# Varying a nanobody against YfcL, mutation by mutation

A methionine projects from a helix of the YfcL protein, offering a nanobody a flexible, hydrophobic side chain to pack around. Just beyond it lies an acidic loop.

Target sequence: MTFSTVLNKFASSLPGTDTYVKLRQSMQTLIQEDPNNASVYFLVFGFARTYVMLYEDQEVSPQFAEDNQKLMLSYLHILDEALQKGDAASLYHALNRVVNEYENSKKVF

Starting nanobody: QLQLVESGGGLVQAGGSMRLSCAASRNIIDDAMGWHRQAPGKQRELVAKIFENKTLAADSVKGRFTISRDNTKNTVYLQMNSLKVEDTAVYYCAAFDIIRSRKYWGQGTQVTVSS

This is the structural model for those sequences.
């Protein structure tokens, strides 16, 4: 299991809480298998967990679900690109970029 | 086993305020907590939900109702302001235990809003 394979599965899945349950579970696994990149996986785990806890068993509009999947996917792409480069500086900048973009978002997750 | 006990319901005039409390029998820091309501002849509906520092409110109560919790007291609150007759319902506290994938319900408390 790699972060890139999890990203691709998320991108090809329907926008719904089941997709975030799988993302959360995959991040948990990656923390155990690749602890040197745990901060990346834990950031994504937290986003996915919060989405599940808030929106499971709720009706959300198709547009809300699609917009949030696109937003989450944008974060995953930023982090994946840094993981592929593999250097600490790239990971540092990517983590801070995602957090700053999140802080300027609607924070619905 | 989780037990939830609601309190604070009763009769209130339209435009008034009321606060509901829900005492939990254990620590709820890792749970999603919520309030639901059921009016006569209607289905139970979500009113508000809280997880960590994030909250969600139904469109019908946004801006009027606020969910909060005090983890040191294992208690969840629903502050209801600008009450309307259509808010009349039995209000239920709910907890979602993510570890067991189980939902727990209180017995409910009646809120009656008179014109």
């Amino acid at each position: 299991m790699t972060f890139s394979t999890v990203l691709n599965k998320f991108a090809s899945s329907l926008p719904g809480t089941d997709t975030y349950v799988k993302l959360r579970q995959s991040m948990q696994t990656l923390i155990q298998e690749d602890p040197n990149n745990a901060s990346v996986y834990f950031l994504v785990f937290g986003f996915a967990r919060t989405y599940v806890m808030l929106y499971e068993d709720q009706e959300v509009s198709p547009q809300f679900a699609e917009d949030n999947q696109k937003l989450m996917l944008s974060y995953l792409h930023i982090l994946d690109e840094a993981l592929q480069k593999g250097d600490a500086a790239s990971l540092y900048h990517a983590l801070n970029r995602v957090v700053n973009e999140y802080e300027n978002s609607k924070k619905v997750f | 086993q989780l037990q939830l006990v609601e309190s604070g319901g009763g009769l209130v005039q339209a435009g008034g305020s009321m606060r509901l409390s829900c005492a939990a029998s254990r620590n709820i820091i890792d749970d999603a907590m919520g309030w639901h309501r059921q009016a006569p002849g209607k289905q139970r509906e979500l009113v508000a939900k809280i997880f960590e520092n994030k909250t969600l409110a139904a469109d019908s109560v946004k801006g009027r109702f606020t969910i909060s919790r005090d983890n040191t007291k294992n208690t969840v609150y629903l502050q209801m302001n600008s009450l309307k007759v259509e808010d009349t319902a039995v209000y239920y506290c709910a907890a979602f235990d993510i570890i067991r994938s189980r939902k727990y319900w209180g017995q409910g408390t009646q809120v009656t809003v008179s014109s």

All structures here are models, and all binding effects are computed from them rather than measured. Numbering is sequential along each chain and follows no antibody scheme.

Initially, the binder's Phe51, Phe96 and Ile98 surround target Met53, while its Glu52 and Lys103 pair with target Arg49 and Asp57, respectively. Each variant is built on, and compared with, the best design so far, called the reference. Residues belong to the binder unless marked as the target's.

## 1. Ile98Val and Lys103Gln

Honestly, the Ile98Val/Lys103Gln mutant looks like a step backward in predicted binding. In the reference's CDR3, Ile98 rests on target Met53 and Lys103 forms a salt bridge with target Asp57. The variant cannot be placed reliably, so the shorter side chain and missing charge are only possible causes.

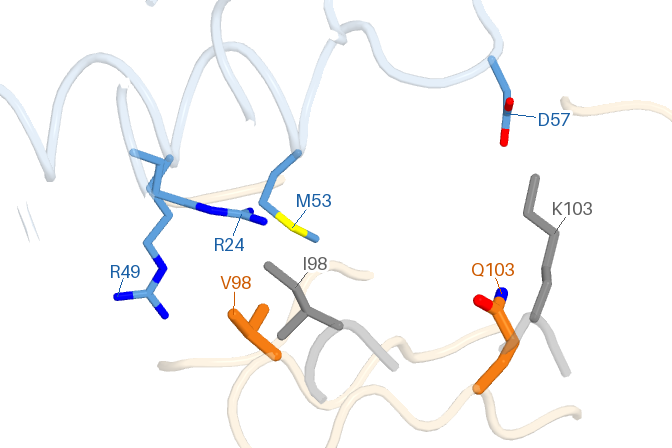
Ile98Val and Lys103Gln, with old side chains gray, new ones orange, and target Arg24, Arg49, Met53 and Asp57 blue. These views use one predicted model apiece and draw its polar contacts as dashes; a bond that most other predictions lack is treated as absent in the text.

## 2. Lys54Phe

In models of the complex, the Lys54Phe variant binds less favorably than the reference. Lys54, in CDR2, touches target Leu54 and hydrogen-bonds to target Tyr102 and the backbone of target Phe109. Phenylalanine cannot donate those bonds, which may matter in this background, though no dependable pose emerges.

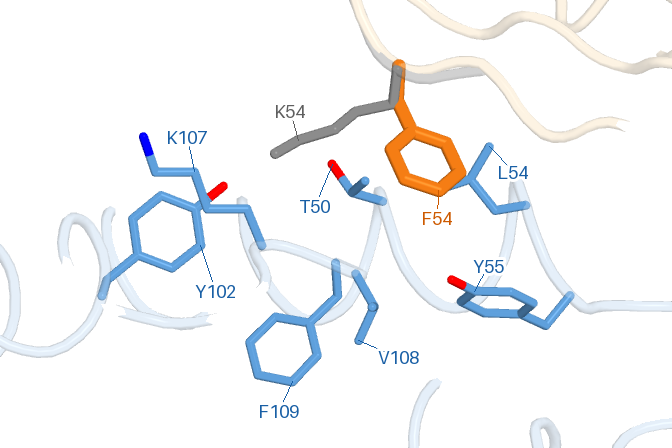
Lys54Phe laid onto the earlier pose, near target Leu54, Tyr102 and Phe109.

## 3. Lys103Arg

Lys103Arg is evaluated for its effect on binding, and the prediction is neutral. Arginine keeps the salt bridge to target Asp57 and also reaches target Glu56, while Lys49 gains a bridge to target Asp57. The added pairings bring no clear benefit, so lysine stays.

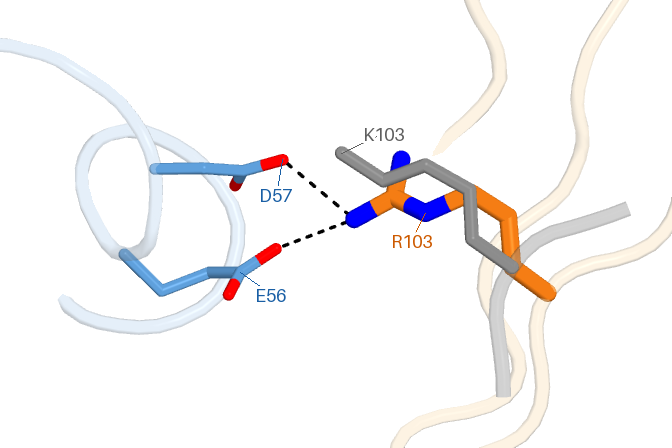
Lys103Arg beside target Glu56 and Asp57.

## 4. Leu56Tyr and Ile98Met

The Leu56Tyr/Ile98Met variant is one to drop, predicted to bind far worse. Leu56 in CDR2 normally lies against target Tyr55, and Ile98 against target Met53. A bulky ring or a more flexible chain could disturb this packing, but the variant's placement is too uncertain to tell.

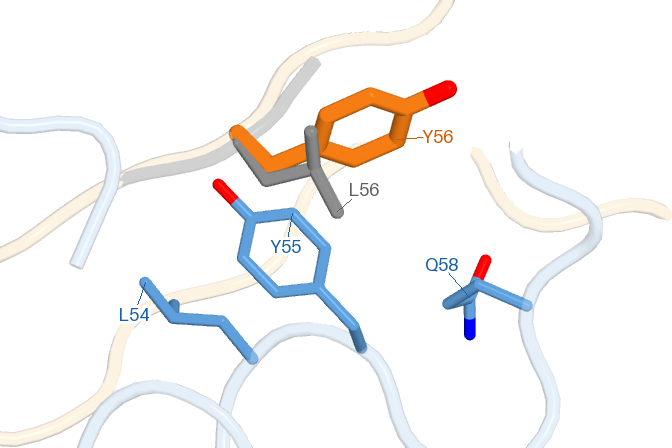
Leu56Tyr laid onto the earlier pose, near target Leu54, Tyr55 and Gln58.

## 5. Met33Ile

The Met33Ile mutant looks like a large improvement in predicted binding. Neither side chain at this CDR1 position makes lasting contact with YfcL. Elsewhere, however, framework His36 gains a hydrogen bond to target Asp57, and Lys49 gains salt bridges to target Glu56 and Asp57. The stiffer, beta-branched isoleucine may act indirectly, settling the nanobody against the acidic loop. This variant becomes the reference.

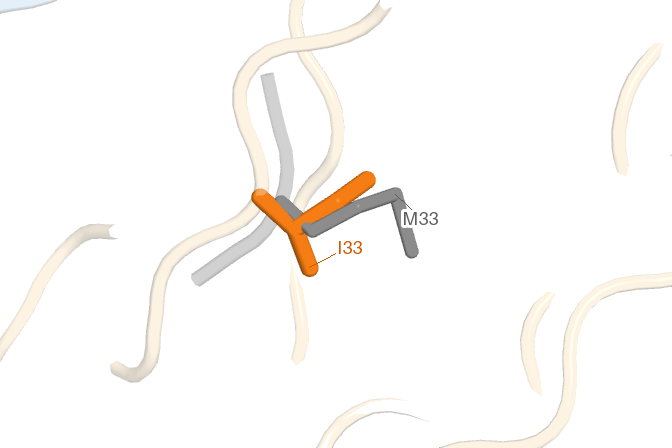
Met33Ile, with no target residue close enough to draw.

## 6. Ala32Leu and Lys49Arg

In the modelled complex, Ala32Leu/Lys49Arg binds far less favorably than the reference. Ala32 in CDR1 sits against target Met53, while Lys49 in CDR2 bonds to that residue's backbone and the acidic loop. The variant docks differently: Leu32 meets target Leu54 and Val108, and Arg49 only target Val108. Either larger side chain might crowd the original arrangement.

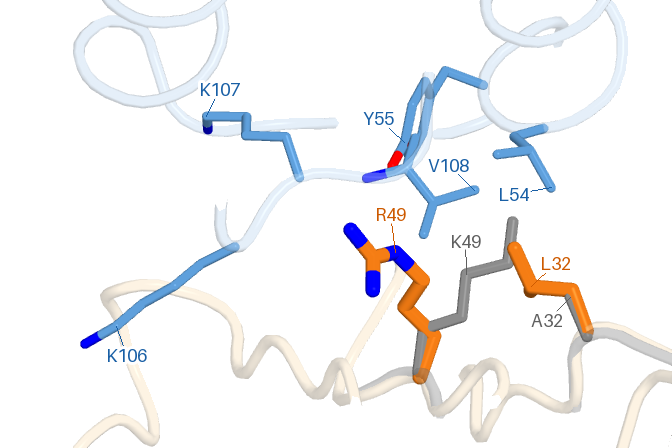
Lys49Arg and Ala32Leu near target Leu54 and Val108, with the old binder laid onto the new pose.

## 7. Phe51Val

For Phe51Val, the computed effect on binding is strongly unfavorable. The CDR2 ring covers target Thr50 and Met53, whereas valine touches target Met53 and Leu54. His36 also loses its hydrogen bond, and Lys49 its packing against target Leu54, suggesting that the ring supports the surrounding fit.

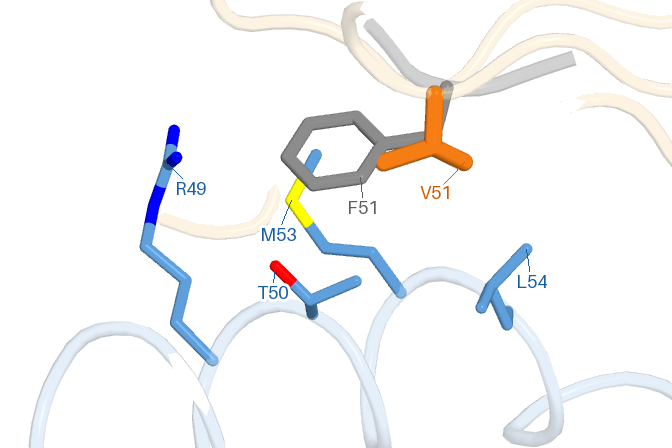
Phe51Val among target Arg49, Thr50, Met53 and Leu54.

## 8. Lys54Val

The Lys54Val variant is discarded, with much weaker binding expected. Valine retains the packing against target Thr50, Leu54 and Phe109 but cannot hydrogen-bond to target Tyr102. His36, Lys49 and Ile98 also lose their respective links to target Asp57, Glu56 and Arg24. A short, branched side chain may shift the wider interface.

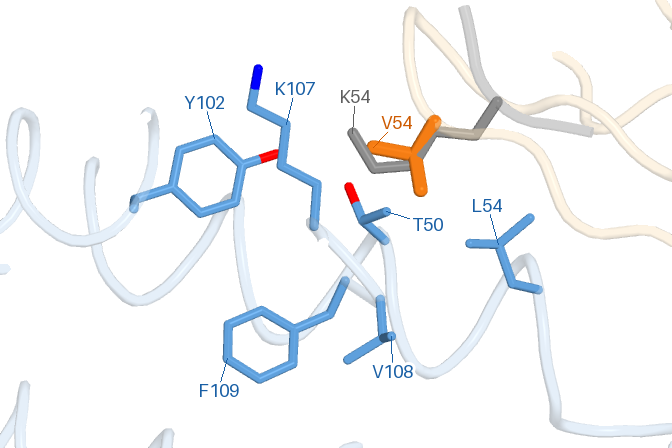
Lys54Val near target Thr50, Leu54, Tyr102 and Phe109.

## 9. Phe51Tyr and Leu56Trp

Honestly, the Phe51Tyr/Leu56Trp mutant looks like a long step backward in the predictions. In the reference, Phe51 fits against target Thr50 and Met53, and Leu56 against target Leu54 and Tyr55. The extra hydroxyl or large indole may lack room, although no trustworthy structure confirms this.

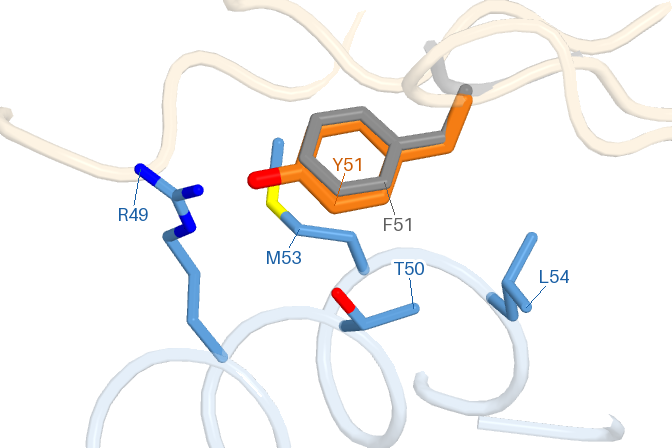
Phe51Tyr laid onto the earlier pose, near target Thr50 and Met53.

## 10. Lys54Phe

Modelled now alongside Ile33, the Lys54Phe variant binds more favorably than the reference. The ring gives up the hydrogen bond to target Tyr102 but keeps contact with target Thr50, Leu54 and Phe109, plausibly covering this largely nonpolar patch better. The same mutation fares worse alongside Met33, so its value depends on the background. The reference now carries Ile33 and Phe54.

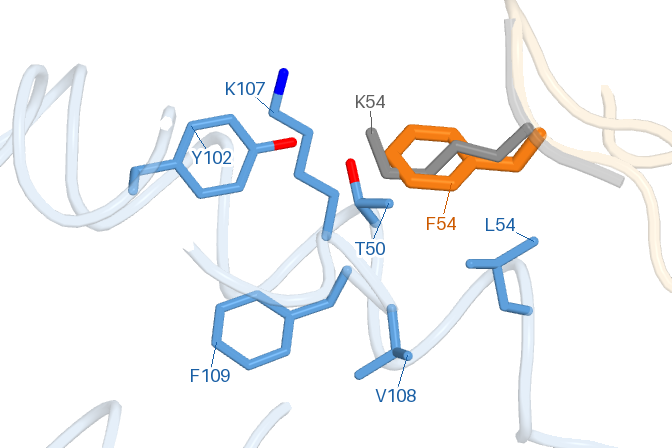
Lys54Phe near target Thr50, Leu54, Tyr102 and Phe109.

## 11. Asp30Ile and Lys103Asn

Asp30Ile and Lys103Asn are evaluated together, and the prediction is strongly unfavorable. Position 30 in CDR1 only grazes target Met53 either way. Asn103 forfeits the salt bridges to target Glu56 and Asp57, and Lys49 and Phe96 also lose hold of target Glu56. Lost positive charge is a plausible cause, but this pair does not isolate it.

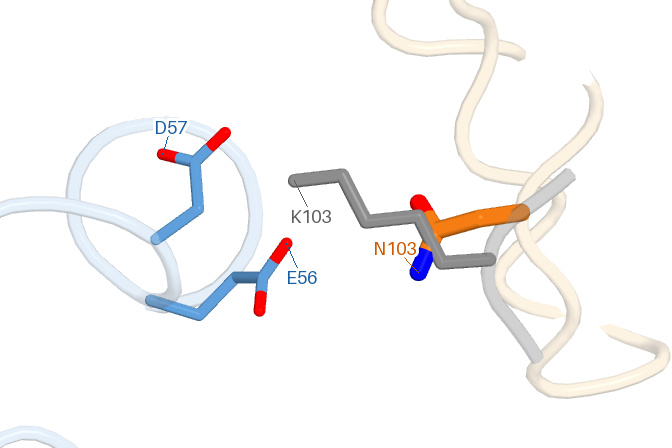
Lys103Asn beside target Glu56 and Asp57.

## 12. Phe96Lys and Ile98Val

The Phe96Lys/Ile98Val variant is dropped, as its computed binding is far worse. Lys96 in CDR3 gains a salt bridge to target Glu56, but Lys49 and Lys103 lose theirs to that residue. Ile98 spans target Arg24, Arg49, Val52 and Met53, whereas valine reaches only the methionine. Competition among lysines and thinner packing could both contribute.

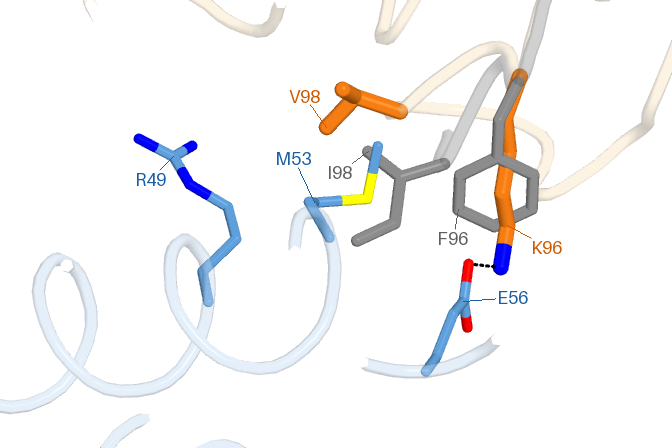
Ile98Val and Phe96Lys near target Arg49, Met53 and Glu56, with the old binder laid onto the new pose.

## 13. Asn53Thr

The Asn53Thr mutant looks like a major setback for predicted binding. Neither residue steadily touches YfcL, so the contacts do not explain the result. Asparagine tolerates backbone angles that threonine disfavors, and the CDR2 loop may need that freedom.

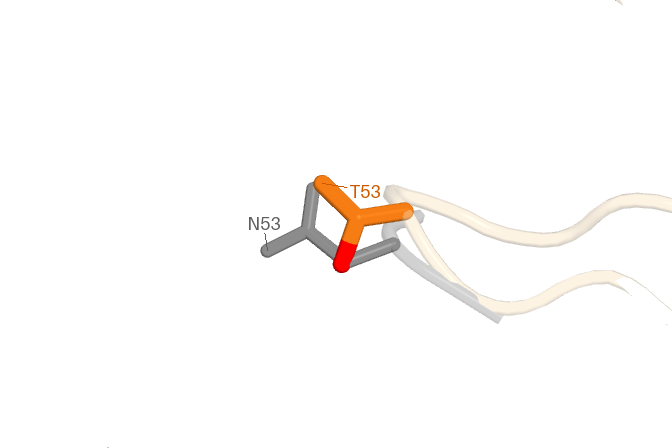
Asn53Thr, with the old binder laid onto the new pose and no target residue close enough to draw.

## 14. Phe54Ile and Leu56Ile

In the computed complex, Phe54Ile/Leu56Ile binds much less favorably than the reference. Ile54 keeps target Leu54 and Phe109 but no longer reaches target Thr50, while position 56 still meets target Leu54 and Tyr55. Reduced reach at 54, or beta-branching at either position, may spoil the fit.

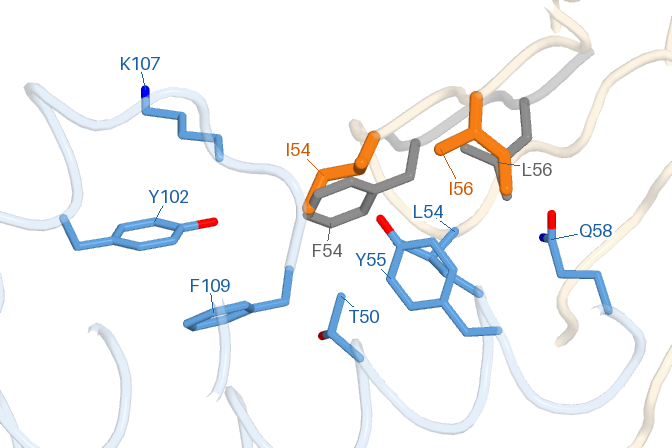
Phe54Ile and Leu56Ile near target Thr50, Leu54, Tyr55 and Phe109.

## 15. Phe51Met and Ile98Trp

For Phe51Met with Ile98Trp, the call on predicted binding is strongly unfavorable. Met51 keeps target Thr50 and Met53 but loses target Arg49. Trp98 picks up target Phe45 while leaving target Arg24 and Val52. Both replacements are hydrophobic, which suggests that shape matters as well.

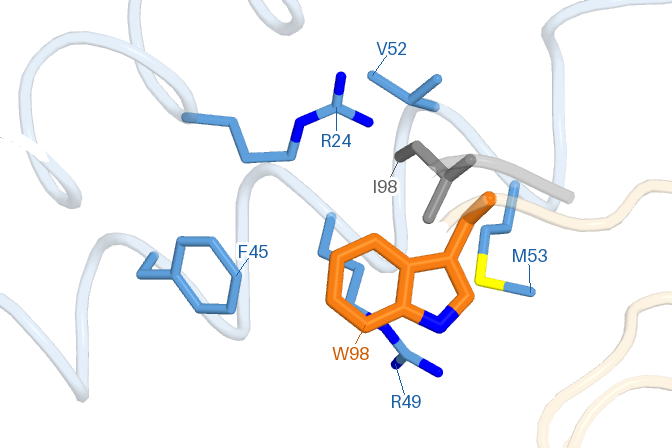
Ile98Trp among target Arg24, Phe45, Arg49, Val52 and Met53.

## 16. Lys49Asn and Phe51Ile

The Lys49Asn/Phe51Ile variant is set aside, expected to bind far worse. Lys49 hydrogen-bonds to the backbone of target Met53 and Leu54 and pairs with the acidic loop, while Phe51 covers target Arg49, Thr50 and Met53. The mutations remove charge and ring together, and no convincing pose shows which matters more.

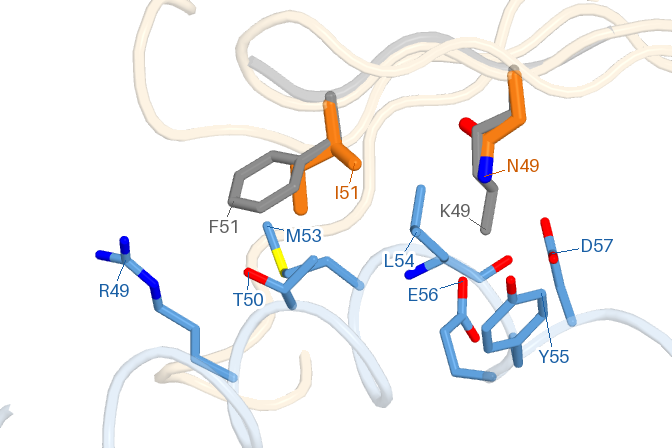
Lys49Asn and Phe51Ile laid onto the earlier pose, near target Thr50, Met53, Glu56 and Asp57.

## 17. Lys49Tyr

Honestly, the Lys49Tyr mutant looks like a large step backward in the models. Tyrosine cannot reproduce lysine's combination of backbone hydrogen bonds and salt bridges to target Glu56 and Asp57. Its placement is unresolved, but this single mutation suggests that the site favors a slender chain with a positive tip.

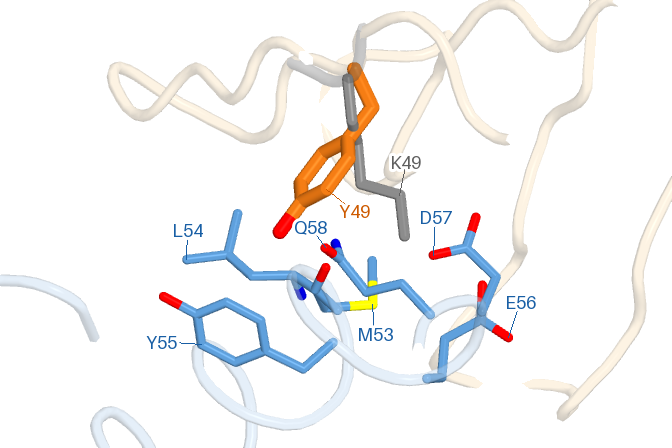
Lys49Tyr laid onto the earlier pose, near target Met53, Leu54, Glu56 and Asp57.

## 18. Ala57Tyr and Ile99Glu

In models of the complex, Ala57Tyr/Ile99Glu binds more favorably than the reference. Ile99 in CDR3 merely brushes target Arg24, whereas glutamate forms a salt bridge with it. Phe51 also gains contact with target Leu54. The charge pair is an attractive explanation, but Tyr57 in CDR2 could help indirectly despite, like alanine, making no steady contact. Both mutations enter the reference.

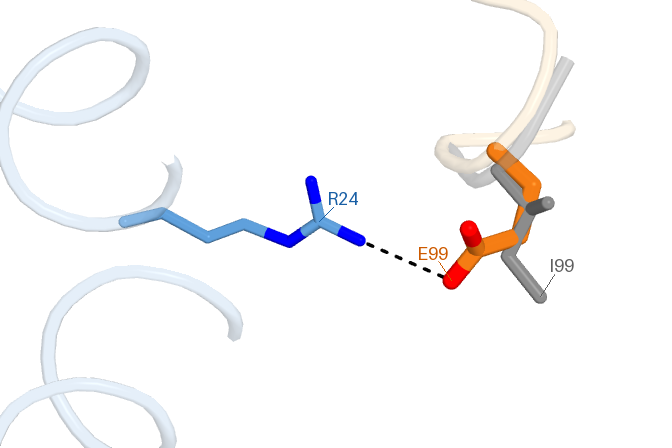
Ile99Glu beside target Arg24.

## 19. Phe54Leu

Phe54Leu is evaluated for binding, and the prediction is unfavorable. Leucine retains target Leu54 but loses target Thr50 and Phe109. Framework Leu46 also parts from target Gln58, and Phe51 from target Leu54. Leucine seems too small to span the patch, so phenylalanine stays.

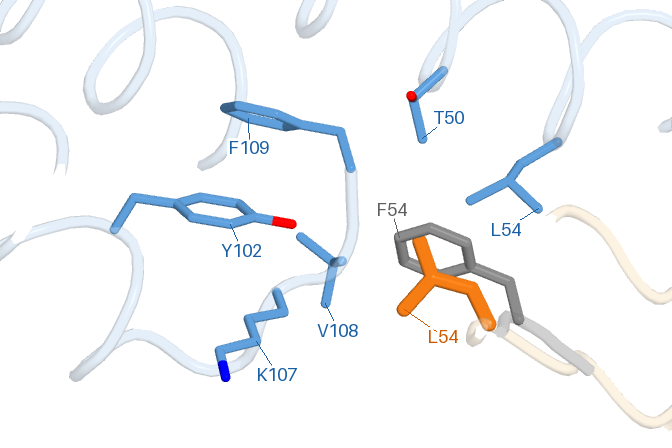
Phe54Leu near target Thr50, Leu54 and Phe109.

## What YfcL wants from a binder

The best design carries Met33Ile, Lys54Phe, Ala57Tyr and Ile99Glu. Its interface is confidently modelled, and it is predicted to bind far better than the start.

Final sequence: QLQLVESGGGLVQAGGSMRLSCAASRNIIDDAIGWHRQAPGKQRELVAKIFENFTLYADSVKGRFTISRDNTKNTVYLQMNSLKVEDTAVYYCAAFDIERSRKYWGQGTQVTVSS

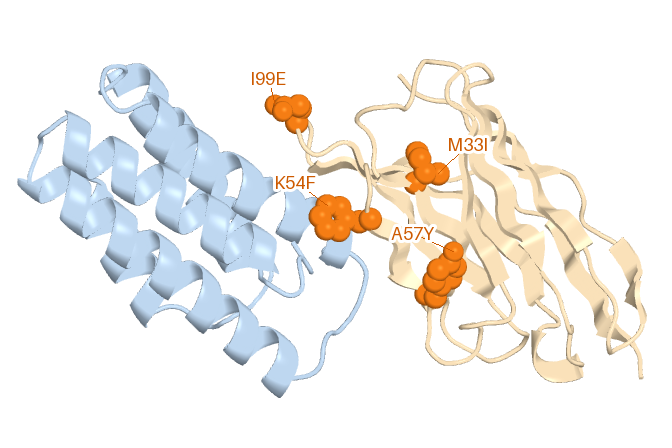
The whole final complex, with target pale blue, binder pale orange and side chains changed from the start as orange spheres.

The predictions favor closely fitted hydrophobic side chains around target Met53, supplied by Ala32, Phe51, Phe96 and Ile98, with Leu56 against target Leu54 and Tyr55. Once Ile33 is present, phenylalanine at 54 best suits the patch formed by target Thr50, Leu54 and Phe109.

Around this core, they favor complementary charges. Lys49 and either lysine or arginine at 103 face target Glu56 and Asp57, supported by a hydrogen bond from His36. Glu52 and Glu99 answer target Arg49 and Arg24, though Glu99 is tested only with Tyr57.

They argue against replacing Lys49, shrinking Phe51, or putting valine or leucine at 54. Variants that resize Ile98, alter Leu56 or neutralize 103 also fare poorly, though always as double mutations. Residues without direct contacts deserve equal care, since the models strongly prefer isoleucine to methionine at 33 and asparagine to threonine at 53.